User: The target is a DUF739 family protein from an unclassified Turicibacter.

Target sequence: MNKNKLKGKIVECGFTYKKMANFLGVSETTFTAKINGKTKFSIDEAKELSSRLCLNEDEILKIFFDKKLAKTQ

Starting binder: SPEAKKAVEEIEKAVDAGDFKEAYRLITKAFEAGIPLEELPGYVKVTEKLAENMAKAGKITEEEIEKAKAKGENRAMRMFELASLVDKKLQ

All structures and binding effects here are computed, and none is measured.

Which way does F to Q at position 80, in binder helix 5, shift affinity?

Advisor: Downward; predicted affinity drops. F80 lies against target A46, K47, I60 and F65, whereas the glutamine variant cannot be placed reliably. This largely hydrophobic patch probably needs a big nonpolar partner. The starting binder remains the working design.

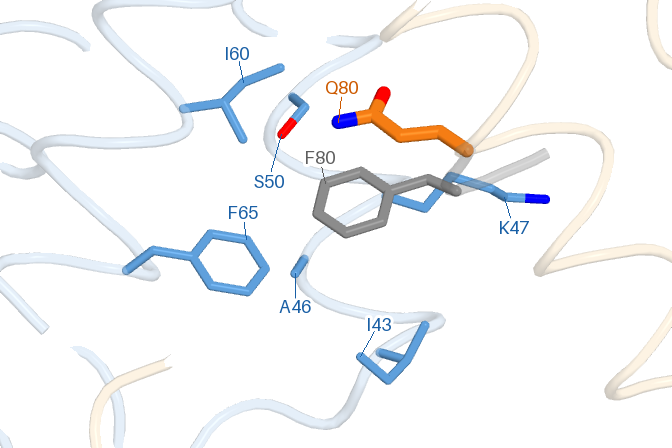
F to Q at 80, overlaid on the earlier pose near target A46, K47, I60 and F65, with the old side chain gray, the new orange and target residues blue. Only one of the repeated predictions is pictured each time, with dashes for its possible hydrogen bonds; a bond that most other predictions lack is treated as absent in the text.

User: Tell me whether F to M at position 31, in helix 2, affects binding.

Advisor: It seems to: predicted binding improves. The methionine keeps target I43 and F65 and trades F64 for A46. Binder Y24 also reaches target I43, and binder E32 forms a salt bridge with target K40, so the gain may reflect how the neighbours settle more than methionine itself. This becomes the working design.

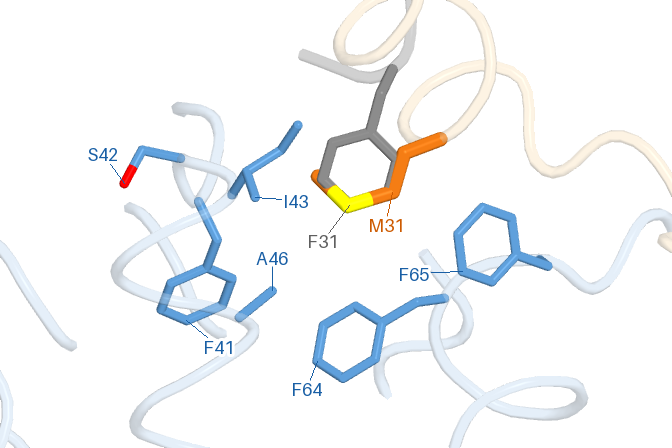
F to M at 31, with target I43, A46, F64 and F65.

User: In what direction, if any, would E to T at 3, E to W at 32 and E to M at 81 move binding?

Advisor: Downward, in the prediction. Position 3 has no lasting contact either way. W32 leaves target K40 for I43 and F64, while M81 stays against target K47. Both lysines lose their salt bridges, and binder L37 and M79 come off target F65, though I35 reaches it. The lost charge pairs may matter, but no single change can be blamed. None is kept.

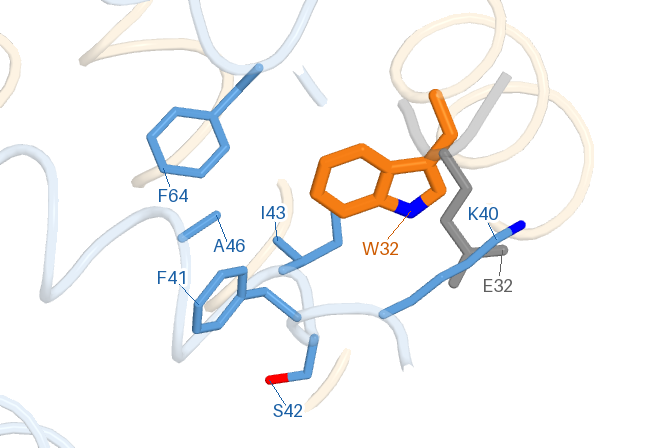
E to W at 32, with target K40, I43 and F64.

User: Should I expect L to T at 37, P to N at 41 and D to N at 87 to leave binding intact?

Advisor: Expect a change for the better. In helix 3, L37 rests on target F65, whereas the smaller threonine only grazes target E57 and L61, and binder I35 moves onto F65. Binder positions 41 and 87 make no lasting contact before or after. The contacts leave the gain unexplained, and all three changes carry forward together.

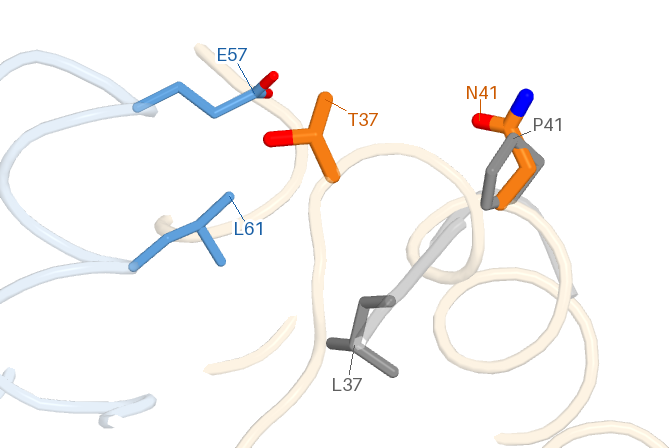
L to T at 37 and P to N at 41, with the old binder overlaid on the new pose near target E57 and L61.

User: Predict how R to F at 75, in helix 5, shifts affinity.

Advisor: Affinity likely drops. Phenylalanine preserves the backbone hydrogen bond to target E57 but loses arginine's side-chain contact and salt bridge with it. A positive charge probably suits this acidic spot better, and R75 stays.

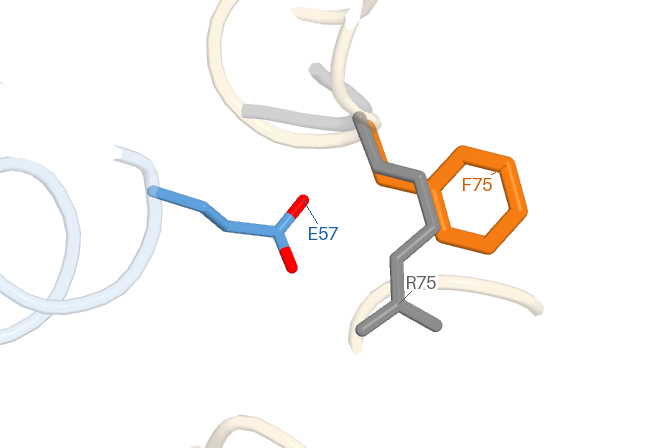
R to F at 75, with target E57.

User: Do M to I at 31, E to Y at 38 and L to E at 40 affect binding?

Advisor: They seem to: modelled binding weakens. I31 keeps target F65 but loses I43. Y38 gains target E57, L61 and F65, which E38 does not hold, while binder E40 gives up leucine's contacts with E57 and L61. The lost nonpolar packing may outweigh the tyrosine's additions, though the effects are entangled. The working design stands.

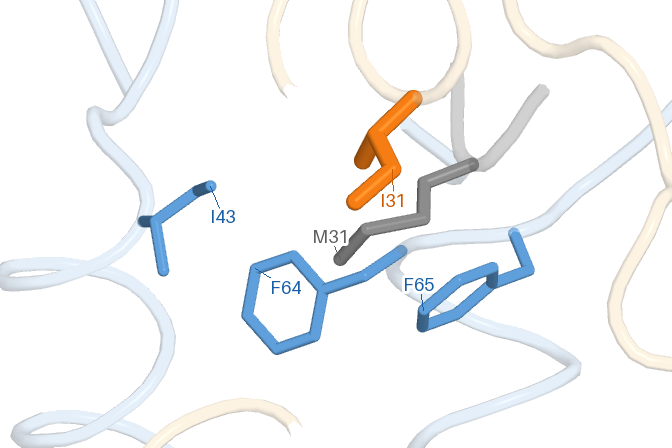
M to I at 31, with target I43, F64 and F65.

User: Where, if anywhere, would A to P at 76 move binding?

Advisor: Upward, by prediction. Alanine touches only target I60, while proline also meets E57, L61 and F65. Proline is often tolerated near a helix's start, as here in helix 5, and its ring probably fills this mostly nonpolar site better. P76 joins the working design.

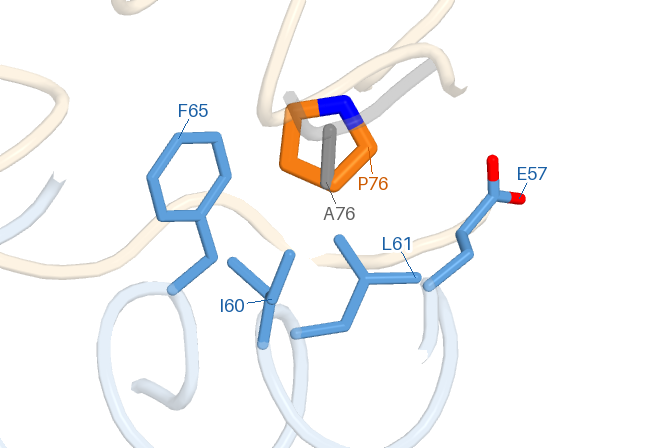
A to P at 76, with target E57, I60, L61 and F65.

User: Should I expect L to E at 40, by itself, to alter binding?

Advisor: Yes, the predicted change is for the worse. Binder L40 sits against target L61 and F65, and glutamate holds neither. Binder R75 also loses its backbone hydrogen bond to target E57, and F80 loses target I43. A charge seems ill suited to this oily surface, so leucine stays.

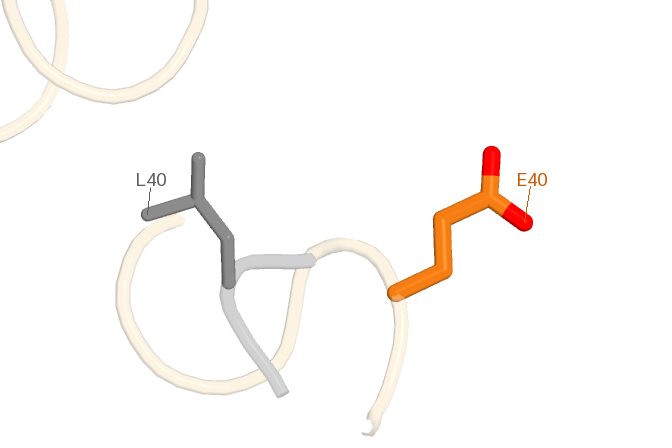
L to E at 40, with the old binder overlaid on the new pose and no target residue near enough to draw.

User: Predict the direction in which M back to F at 31 shifts affinity.

Advisor: Upward; predicted affinity rises by a large margin. Methionine now touches target I43 and F65, and phenylalanine adds S42, A46 and F64. Binder T37 also gains target L61 and a backbone-to-backbone hydrogen bond with D66. This reverses the earlier preference, so the changes adopted since may let the broad ring seat better. F31 is carried forward.

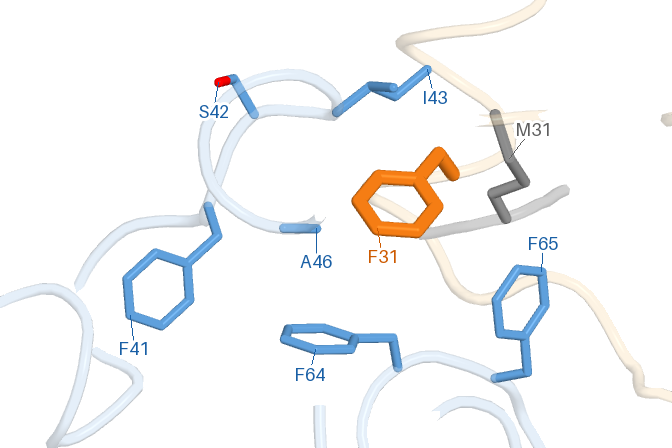
M to F at 31, with target S42, I43, A46, F64 and F65.

User: Tell me whether A to V at 33, E to D at 38 and S to A at 84 affect binding.

Advisor: They don't appear to, in the model. Position 33 skims target D66 either way, and 38 still brushes target K68 but no longer L69. A84 stays against target K47 without serine's hydrogen bond to D44, and binder E81 loses its salt bridge to K47. Those polar links may be dispensable here, unless the changes offset one another. None is adopted.

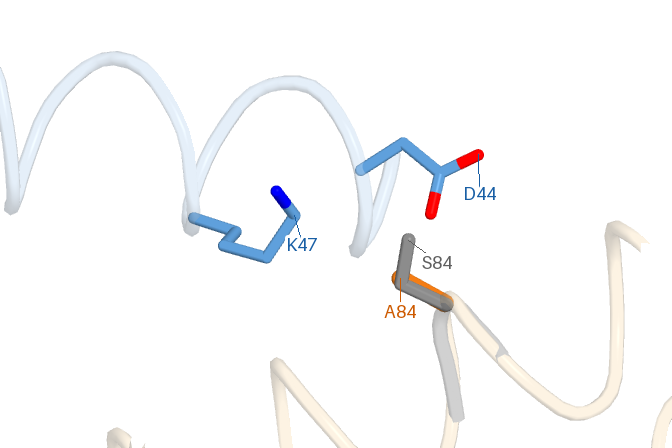
S to A at 84, with target D44 and K47.

User: In what direction, if any, would E to D at 32 move binding?

Advisor: Predicted binding stays about level. Both acids contact target K40, and aspartate adds a hydrogen bond involving the backbone. Either length seems to serve, and E32 remains.

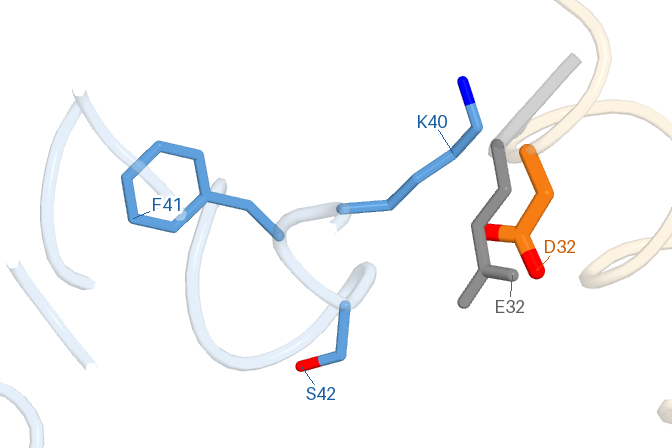
E to D at 32, with target K40, F41 and S42.

User: Should I expect A to Y at 33 to leave binding intact?

Advisor: Expect it to stay essentially intact. Like alanine, tyrosine only skims target D66, so the extra bulk in helix 2 apparently finds nothing to grip. A33 stays.

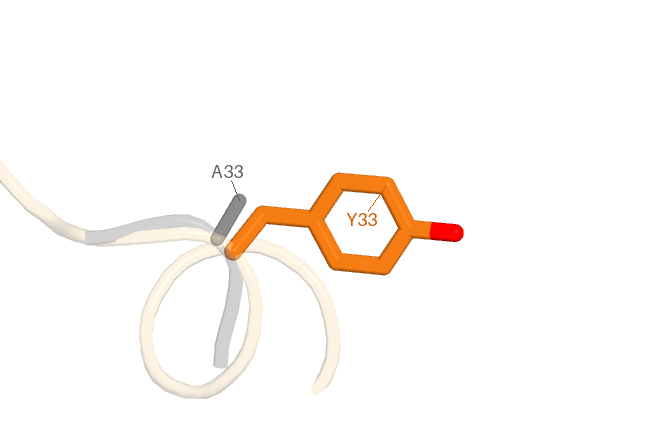
A to Y at 33, with no target residue near enough to draw.

User: Predict which way T to R at 37 shifts affinity.

Advisor: Neither way; affinity is likely about the same. Arginine keeps target L61 and reaches F65, but the backbone hydrogen bond with target D66 disappears. Gain and loss may cancel, and the working design keeps T37.

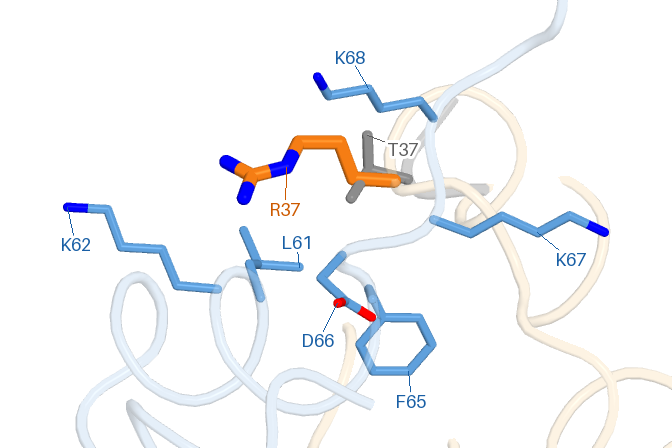
T to R at 37, with target L61, F65 and D66.

User: Does N to R at 74, in the loop before helix 5, affect binding?

Advisor: It seems to: computed binding weakens. Both residues touch target E57, and arginine even adds a salt bridge, so the contacts don't account for the drop. A second positive charge beside binder R75 may carry a cost. N74 is retained.

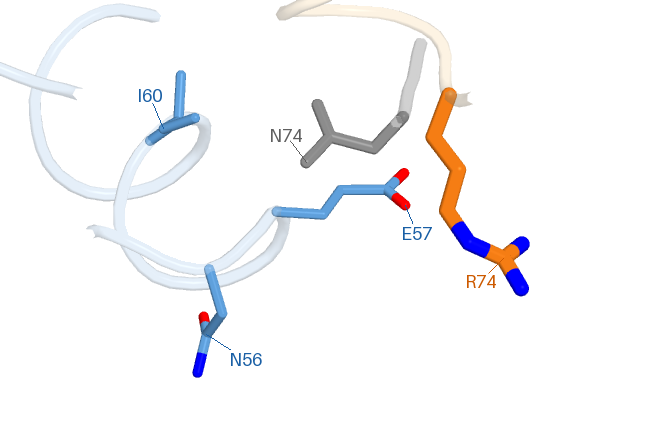
N to R at 74, with target N56, E57 and I60.

User: Which way, if any, would P to F at 36 move binding?

Advisor: Sharply downward, in the prediction. This loop proline only grazes target D66, and phenylalanine only grazes F65. However, binder I35 loses both target F65 and its backbone hydrogen bond with D66, and T37 loses target L61. Proline's rigidity probably holds these neighbours in place. P36 stays.

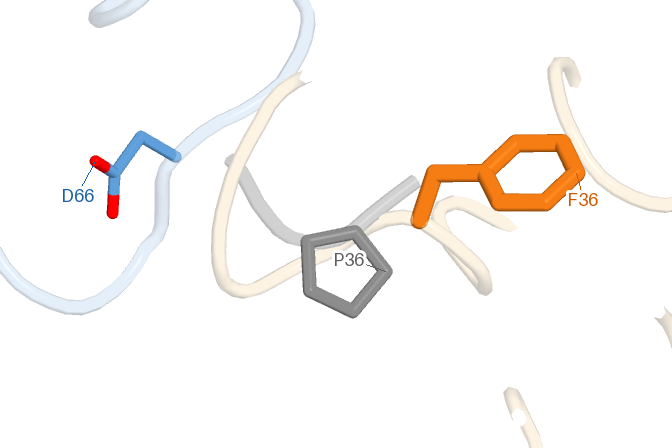
P to F at 36, with target D66.

User: Should I expect E to D at 38, alone, to change binding?

Advisor: No, predicted binding holds about steady. Glutamate brushes target K68 and L69, while aspartate settles against K68 only. The acid's length seems to matter little at this edge, and E38 remains.

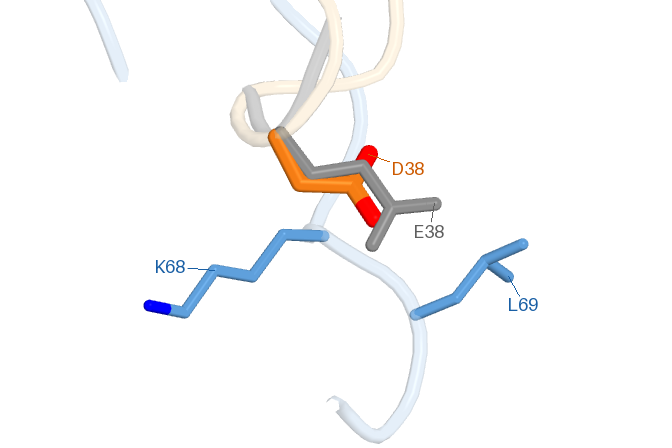
E to D at 38, with target K68 and L69.

User: Which design comes out best, and what does this target want?

Advisor: The best carries L to T at 37, P to N at 41, A to P at 76 and D to N at 87, with F31 restored. Its interface is confidently modelled, and its predicted binding is far better than the starting binder's.

Final binder: SPEAKKAVEEIEKAVDAGDFKEAYRLITKAFEAGIPTEELNGYVKVTEKLAENMAKAGKITEEEIEKAKAKGENRPMRMFELASLVNKKLQ

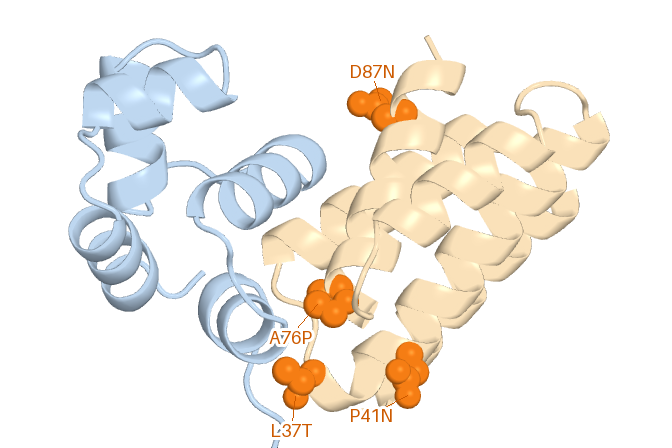
The whole final complex, with the target pale blue, the binder pale orange and side chains that differ from the start as orange spheres.

The predictions favor nonpolar coverage of target I43, A46, I60, L61, F64 and F65. On the binder, that means large aromatic rings at 80 and, in this final setting, at 31, with proline at 76 and leucine at 40. They also favor proline at 36, which appears to support the backbone hydrogen bonds from binder I35 and T37 to target D66.

Around that core, they favor arginine at binder 75 facing target E57, and accept either acid at binder 32 beside target K40. Binder E81, S84 and N87 make polar links to target K47 and D44, although those from 81 and 84 may be optional. Binder positions 33, 37 and 38 tolerate the substitutions tried singly.

The changes to avoid, by these predictions, are a polar residue at 80, an acid at 40, an aromatic ring at 36 or 75, and an extra arginine at 74.